Changing a nanobody one step at a time against a hydroxylase-like domain

The target is the gamma-butyrobetaine hydroxylase-like N-terminal domain-containing protein from Bdellovibrionota.

Target sequence: MNVTPTQIGPYSSTEMLVSWNTGEKYAVPYIELRYYCPCASCVDEHTGERTIQRTSISPDIRPTDVQLVGRYAVQIYWSDQHSTGMYHYDRLHELCRKQGRALAQ

Starting nanobody, numbered sequentially from its first residue: QVQLVESGGGSVQAGGSLRLSCAASGYTAGIIRTAWFRQAPGKGDERVAVIRTRSGATNYADSVKGRFTISQDNAKNTVYLQMNSLKPEDTALYYCASTSLIGPGLLRFNWGQGTQVTVSS

Modelled complex:
Amino acid sequence: MNVTPTQIGPYSSTEMLVSWNTGEKYAVPYIELRYYCPCASCVDEHTGERTIQRTSISPDIRPTDVQLVGRYAVQIYWSDQHSTGMYHYDRLHELCRKQGRALAQ
Amino acid sequence: QVQLVESGGGSVQAGGSLRLSCAASGYTAGIIRTAWFRQAPGKGDERVAVIRTRSGATNYADSVKGRFTISQDNAKNTVYLQMNSLKPEDTALYYCASTSLIGPGLLRFNWGQGTQVTVSS
Repeated sequence: MNVTPTQIGPYSSTEMLVSWNTGEKYAVPYIELRYYCPCASCVDEHTGERTIQRTSISPDIRPTDVQLVGRYAVQIYWSDQHSTGMYHYDRLHELCRKQGRALAQ
Repeated sequence: QVQLVESGGGSVQAGGSLRLSCAASGYTAGIIRTAWFRQAPGKGDERVAVIRTRSGATNYADSVKGRFTISQDNAKNTVYLQMNSLKPEDTALYYCASTSLIGPGLLRFNWGQGTQVTVSS
């Protein structure tokens, strides 16, 4: 299934709204999205282990921009100036399901 | 809702030029940026050029700098990609996508279906 986000923006001061072409909508904590950033600074490319600590992420972390990277990913720019992670749509959708909460509709 | 329609693709010999158009219709006032992407067979998508609607600021992939120019005519709701000095590796499906601001911080993404560019040696 080719799930794609249709809307992204703030849901609350700490959560991102992500709407999908399936009709699903999620609120996902910014800290979880930032913690699970897939880039080489946050994940060891050889072992797959996460190298970032939750305690190193500002409790005020927030996105400053979201840009499309083709039809399969978005790039999220963070307030700590981290921007190197490409969130493939299947991974972003998995993060929504596992780390976020489904919104009624 | 925004609809994007690409045009201007086709076949050209290496060294040639093409100009692509991305025409937007519908609720276009909210569009804050438009990008051209390409997808070559067996490769992932590459973002080749971006233009920000209000400022006109542009950004280019290194692979196309100096050869491609993105521009806009906001009166016509159209974004262009001028492609010069084309190479066989520029062969791809080219598509545009735009981002609309539809509320405070809320983004909606709009997609075109693409136009094929084929560059022969």

All structures and outcomes below are computed: a structure prediction model scored each interface, and nothing was measured in the lab.

Mutant 1. The first substitution was F109W, in CDR3 of the starting nanobody, which served as the first parent. F109 shared a backbone-to-backbone hydrogen bond with the target's T6, and its ring rested against the target's I8 and L68. The mutant was predicted to bind far more weakly, so the parent was kept. The model no longer placed W109 with confidence, which leaves no new contacts to read. W is bulkier than F, and the space beside these strand residues may not accommodate it.

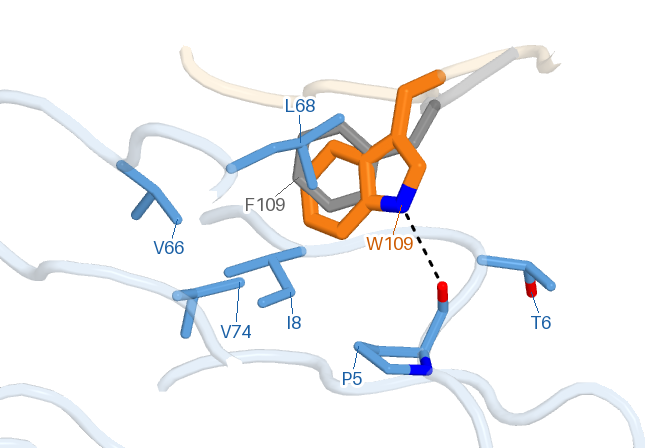
Close-up of F109W, with the old side chain in gray, the new one in orange and target residues including T6, I8 and L68 in blue. Only one of the repeated predictions is pictured each time, with dashes for its possible hydrogen bonds; only those that persist from model to model count as bonds in the text.

Mutant 2. Two CDR3 substitutions were made together, G105Y + R108E. G105 had only grazed the target's I8, G9 and P10, while R108 lay against the target's Q7. The modelled interaction became stronger, and this mutant became the new parent. Y105 now sat against the target's P10, and E108 hydrogen-bonded to Q7 while staying in contact with it. The neighboring L106 gained contact with Q7, and I102 lost its own. A larger side chain at 105 and a new hydrogen bond at 108 could each have helped, but the pair was tested only together here, so the credit cannot be divided.

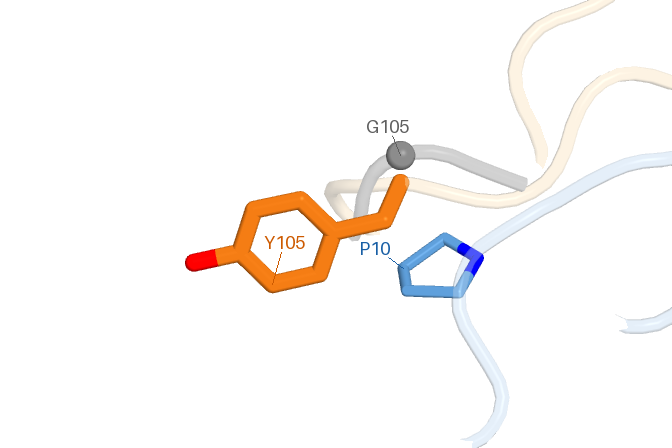
Close-up of G105Y beside the target's P10.

Mutant 3. R52T + L106F changed CDR2 and CDR3 at once. R52 came only lightly near the target's D65 and Q67, and L106 touched the target's Q7. The pair was predicted to destabilize the complex severely, and the parent stayed in place. Neither new side chain was given a reliable position. R52T removed a positive charge near the acidic D65, which may have cost something, but the test does not show which of the two substitutions did the damage.

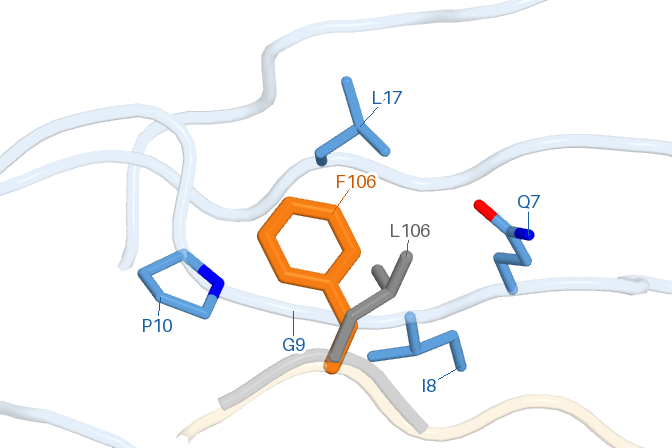
Close-up of L106F near the target's Q7, I8, G9, P10 and L17.

Mutant 4. The next substitution, E108L, replaced the CDR3 residue that hydrogen-bonded to the target's Q7 and lay against it. The predicted binding fell sharply, and the parent was retained. The model offered no trustworthy placement for L108. L carries no charge and its side chain cannot form a hydrogen bond, so the polar contact with Q7 probably had no replacement.

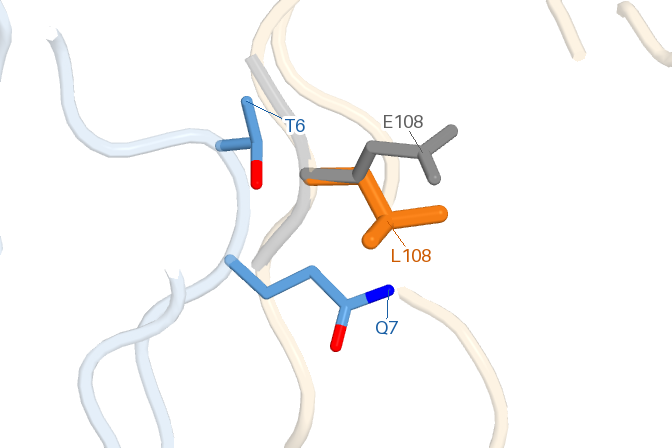
Close-up of E108L near the target's T6 and Q7.

Mutant 5. F109S returned to the CDR3 position whose backbone paired with the target's T6 and whose ring covered I8 and L68. The modelled interaction was far weaker, and the parent was carried forward unchanged. No dependable contacts could be assigned to S109. S is small and polar, so it would be expected to fill little of the space that the F ring occupied against nonpolar target residues.

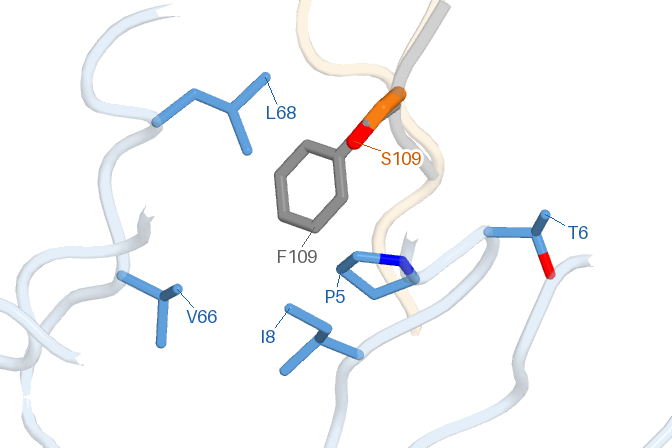
Close-up of F109S near the target's P5, T6, I8, V66 and L68.

Mutant 6. R33K + L107Q combined a CDR1 change with one in CDR3. R33 formed a salt bridge with the target's D65, and its side chain also hydrogen-bonded to the backbone of V66. L107 shared a backbone-to-backbone hydrogen bond with the target's I8. Together the substitutions were predicted to weaken binding greatly, so the parent did not change. Both new residues lacked a confident placement. K keeps the positive charge at 33, whereas Q brings polarity to 107, but nothing in this test separates their effects.

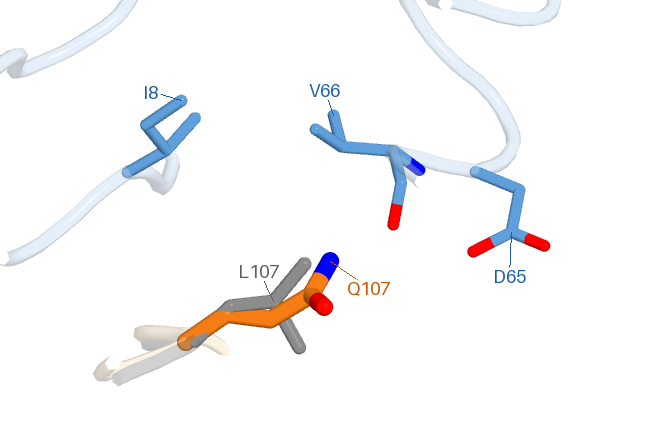
Close-up of L107Q near the target's I8, D65 and V66.

Mutant 7. F109Q placed a longer polar side chain where the F ring had met the target's I8 and L68, at the residue whose backbone bonded to T6. The complex was predicted to be strongly destabilized, and the parent remained in use. Q109 could not be positioned with any certainty. An amide is a poor substitute for an aromatic ring against nonpolar side chains, which is the likeliest reason.

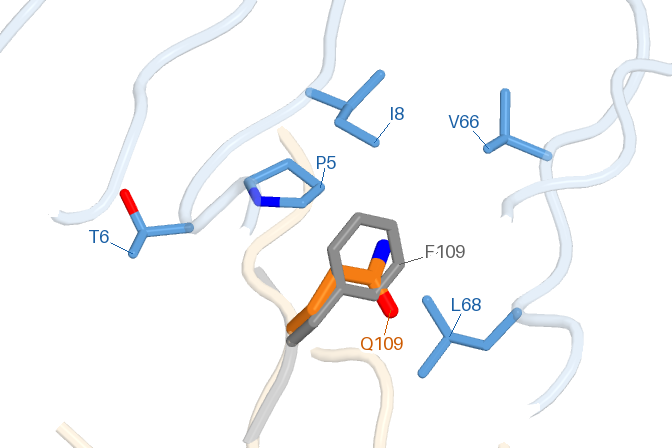
Close-up of F109Q near the target's P5, T6, I8, V66 and L68.

Mutant 8. E108N kept a polar side chain at the CDR3 position that hydrogen-bonded to the target's Q7, but removed its charge and shortened it. The mutant was predicted to bind much more weakly, leaving the parent as it was. N108 had no settled place in the model. Since N can still hydrogen-bond, polarity alone was evidently not enough in this prediction; the lost length or charge may matter, and the test does not say which.

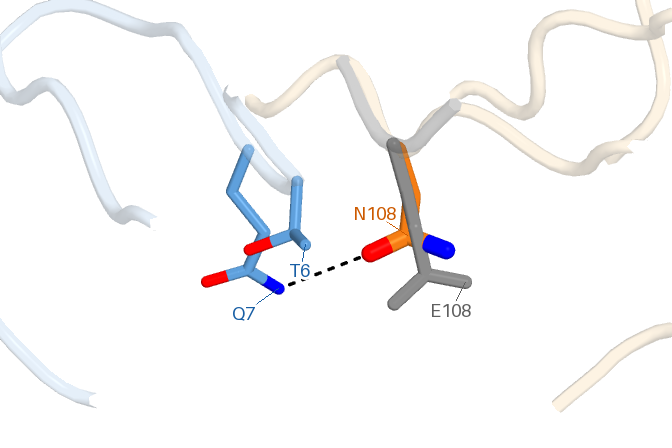
Close-up of E108N near the target's T6 and Q7.

Mutant 9. With L106K, a charged side chain replaced the nonpolar CDR3 residue that rested against the target's Q7. The modelled interaction weakened by a large margin, and the parent was retained. The model gave K106 no position worth interpreting. The positive charge was probably unwelcome among neighbors that include the nonpolar I8 and P10 of the target.

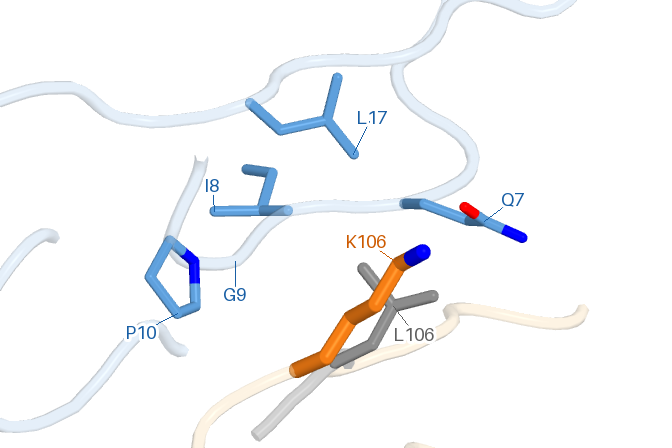
Close-up of L106K near the target's Q7, I8, G9, P10 and L17.

Mutant 10. L107W enlarged the CDR3 side chain next to F109. In the parent, L107 was held by a backbone-to-backbone hydrogen bond with the target's I8. The mutant was predicted to bind more tightly and became the new parent. W107 kept that hydrogen bond and added side-chain contact with the target's I8, P63, T64, D65 and V66. Around it, Y105 moved from P10 to T64, and F109 added contacts with T6 and V66. L106 lost its firm contact with Q7, and Y95 lost a side-chain hydrogen bond to the backbone of R71. The broad, largely nonpolar surface of W likely outweighed those losses.

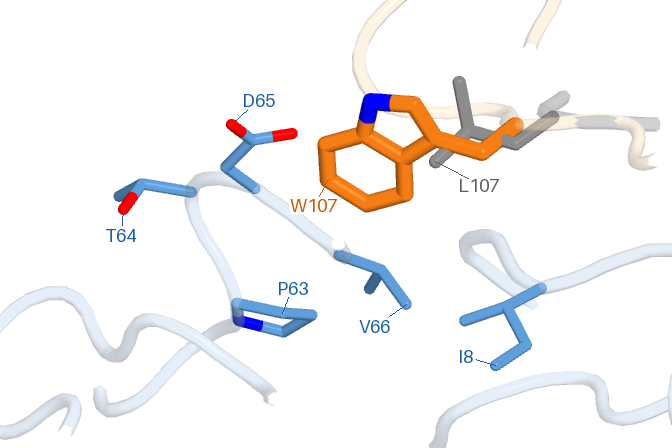
Close-up of L107W near the target's I8, P63, T64, D65 and V66.

Mutant 11. Y105S cut back the CDR3 side chain that now lay against the target's T64. The interaction was predicted to be weaker, and the parent was kept. S105 sat against the target's P10 instead, and L106 regained contact with Q7. These contacts did not make up for the loss, perhaps because S is much smaller than Y and has no aromatic ring.

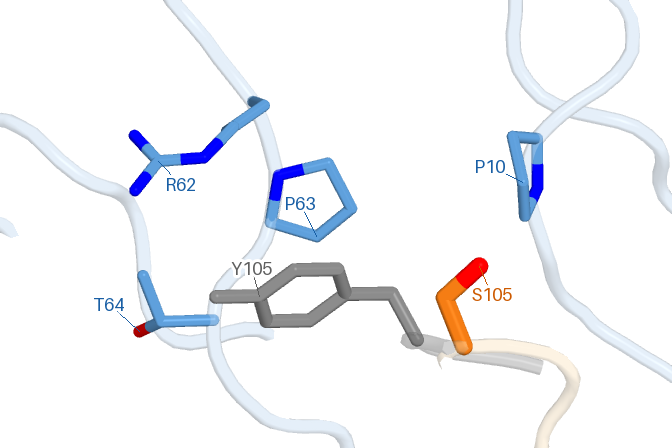
Close-up of Y105S near the target's P10, R62, P63 and T64.

Mutant 12. F109Q was tried again, this time beside W107. F109 now touched the target's T6, I8, V66 and L68, and still shared its backbone hydrogen bond with T6. The substitution was again predicted to destabilize the complex heavily, so the parent held its place. As before, Q109 had no confident position. The additional contacts made by W107 did not rescue a polar side chain here, which fits the idea that this site calls for a nonpolar one.

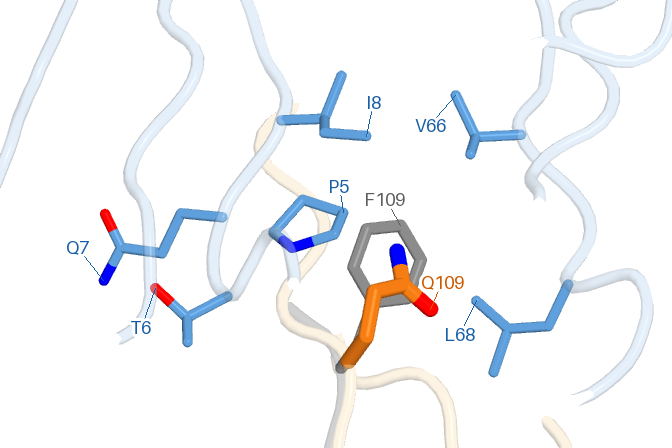
Close-up of F109Q near the target's P5, T6, Q7, I8, V66 and L68.

Mutant 13. R33K was made on its own in CDR1, where R33 held the salt bridge with the target's D65 and the side-chain hydrogen bond to the backbone of V66. The mutant was predicted to bind more weakly, and the parent went forward unaltered. K33 kept both the salt bridge and the hydrogen bond in the model. The listed contacts therefore do not explain the loss.

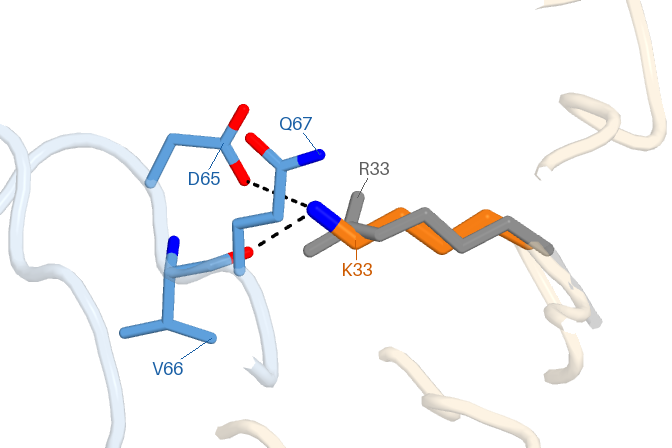
Close-up of R33K near the target's D65, V66 and Q67.

Mutant 14. F109I tested a nonpolar side chain without a ring in place of F109, which was in contact with the target's T6, I8, V66 and L68. The modelled interaction became far weaker, and the parent was not replaced. I109 kept the backbone hydrogen bond with T6, but its side chain now met only P5 and L68. I is nonpolar but smaller than F and not aromatic, so it probably covers less of the target.

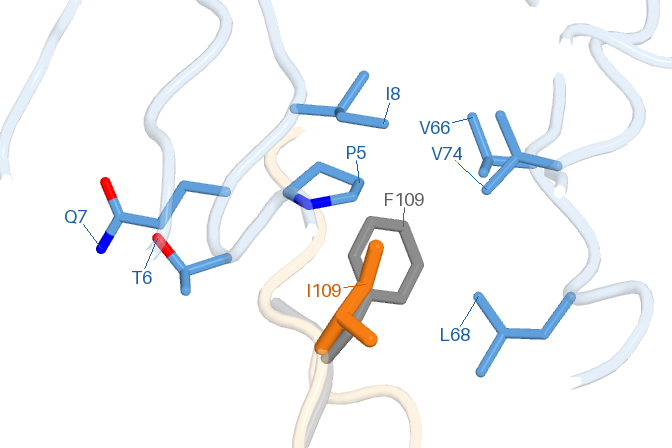
Close-up of F109I near the target's P5, T6, I8, V66 and L68.

Mutant 15. Y105G restored the residue of the starting nanobody at this CDR3 position, removing the side chain that lay against the target's T64. Binding was predicted to be weaker, and the parent was retained. G105 only skimmed the target's I8, G9 and P10. With no side chain, G cannot replace the contact that Y made, which is a plausible reason for the drop.

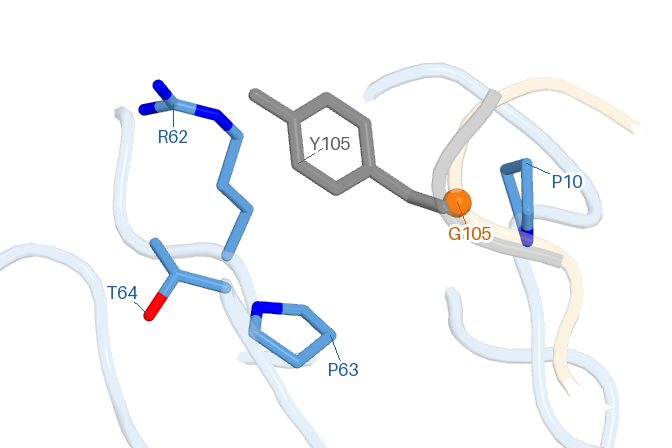
Close-up of Y105G near the target's P10, R62, P63 and T64.

Mutant 16. P104N + F109L altered two CDR3 positions. P104 came only marginally near the target's P10, while F109 made its backbone hydrogen bond with T6 and touched T6, I8, V66 and L68. The pair was predicted to bind far more weakly, so the parent stayed. N104 had no lasting contact with the target. L109 kept the hydrogen bond but touched only P5 and L68, Y105 shifted from T64 to P10, and L106 met Q7. The smaller, non-aromatic L may have been costly, though P104N cannot be excluded as a contributor.

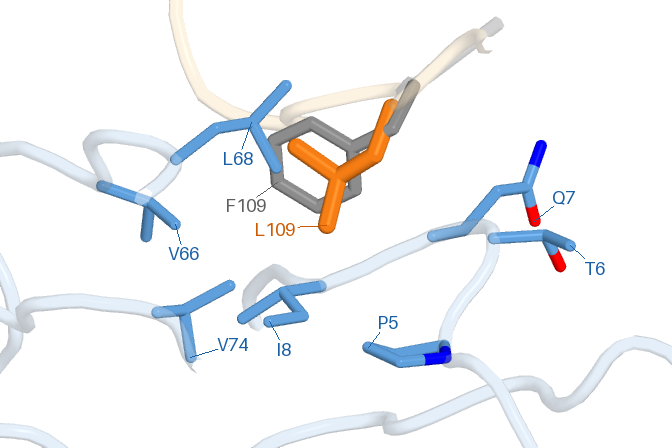
Close-up of F109L near the target's P5, T6, I8, V66 and L68.

Mutant 17. L106Y + W107L put an aromatic residue at one CDR3 position and removed one from the next, restoring the starting L107. L106 had only loose contact with the target's Q7, I8, G9 and P10; W107 had its backbone hydrogen bond with I8 and broad contact with I8, P63, T64, D65 and V66. The complex was predicted to be greatly destabilized, and the parent was kept. Neither residue was confidently placed. Losing the large W side chain is one likely cost, but the share due to L106Y is unknown.

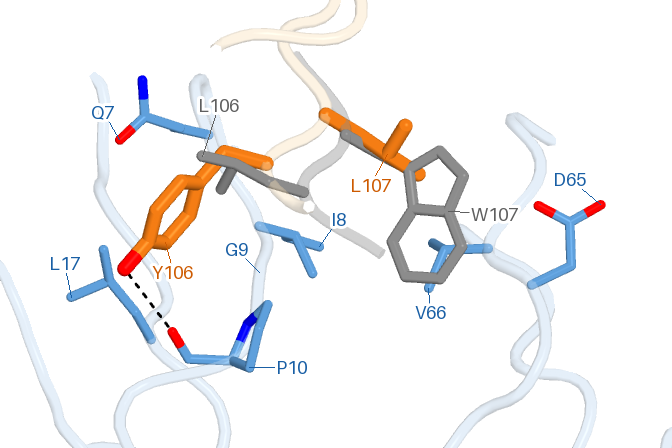
Close-up of L106Y and W107L near the target's Q7, I8, G9, P10, D65 and V66.

Mutant 18. L106F was made alone, with W107 in place. L106 still had only loose contact with the target's Q7, I8, G9 and P10. The mutant was predicted to bind more tightly and replaced the parent. F106 made firm contact with those four residues and also reached the target's L17. The larger, aromatic side chain probably offers more nonpolar surface to this patch.

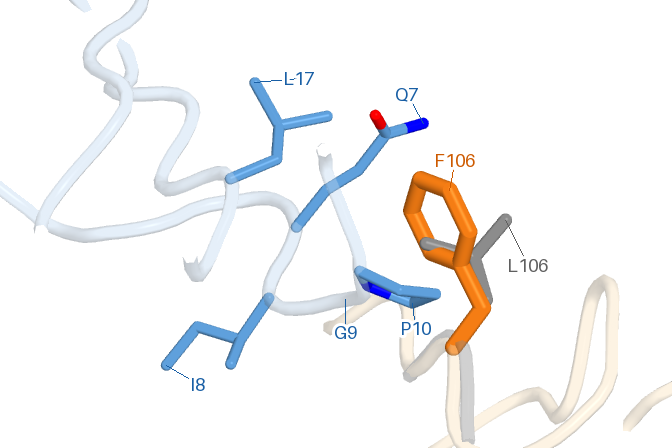
Close-up of L106F near the target's Q7, I8, G9, P10 and L17.

This last mutant was the best overall. It carries G105Y, L106F, L107W and R108E, and is predicted to bind far more tightly than the starting nanobody.

Final sequence: QVQLVESGGGSVQAGGSLRLSCAASGYTAGIIRTAWFRQAPGKGDERVAVIRTRSGATNYADSVKGRFTISQDNAKNTVYLQMNSLKPEDTALYYCASTSLIGPYFWEFNWGQGTQVTVSS

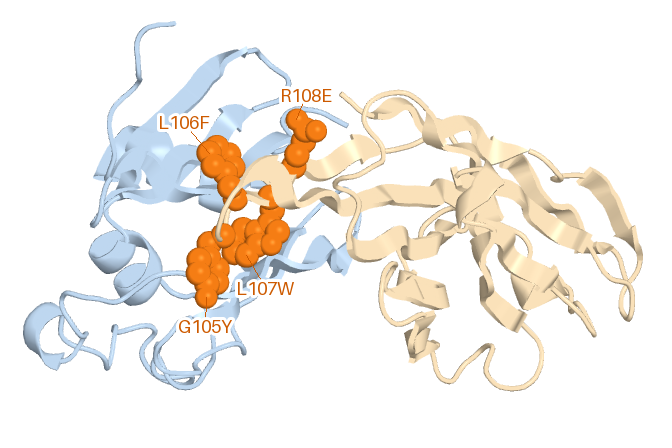
The whole final complex, with the target in pale blue, the binder in pale orange and the side chains that differ from the start as orange spheres.

What this target wants from a binder

The predictions favor a CDR3 that lays nonpolar, aromatic side chains along the target's strand residues T6 to P10 and T64 to L68, with a few polar contacts at the edges.

Position 109 was the least tolerant. The predictions favor F there: W, S, Q and I each caused a large loss, as did L when paired with P104N. Keeping the backbone hydrogen bond with T6 was not enough for I or L, so the advice is to avoid larger, smaller or polar replacements.

At 107, W is favored over L for its reach across I8 and P63 to V66. Q is a doubtful choice, having failed only in company with R33K.

At 106, F is favored when W107 is present, and K is best avoided. The aromatic substitutions that failed at 106 came with L107 and with other differences: F alongside R52T, and Y in place of F. Whether F106 depends on W107 therefore remains open.

At 105, the predictions favor Y over S or G, in keeping with a preference for a large side chain. At 108, E is favored for its contacts with Q7; L and N both led to large losses. The original R108 was replaced only together with G105, so its own cost is not isolated.

In CDR1, R33 is preferred to K, even though both are modelled with the same contacts to D65 and V66. A positive charge is a sensible match for D65, but charge alone does not account for the preference.

Several framework residues also support the final model. F37 and W111 cover the stretch from L68 to R71, D45 and R47 hydrogen-bond to the target's backbone, and Y95 rests against R71. None of these was varied, so keeping them is a cautious choice, not a tested lesson.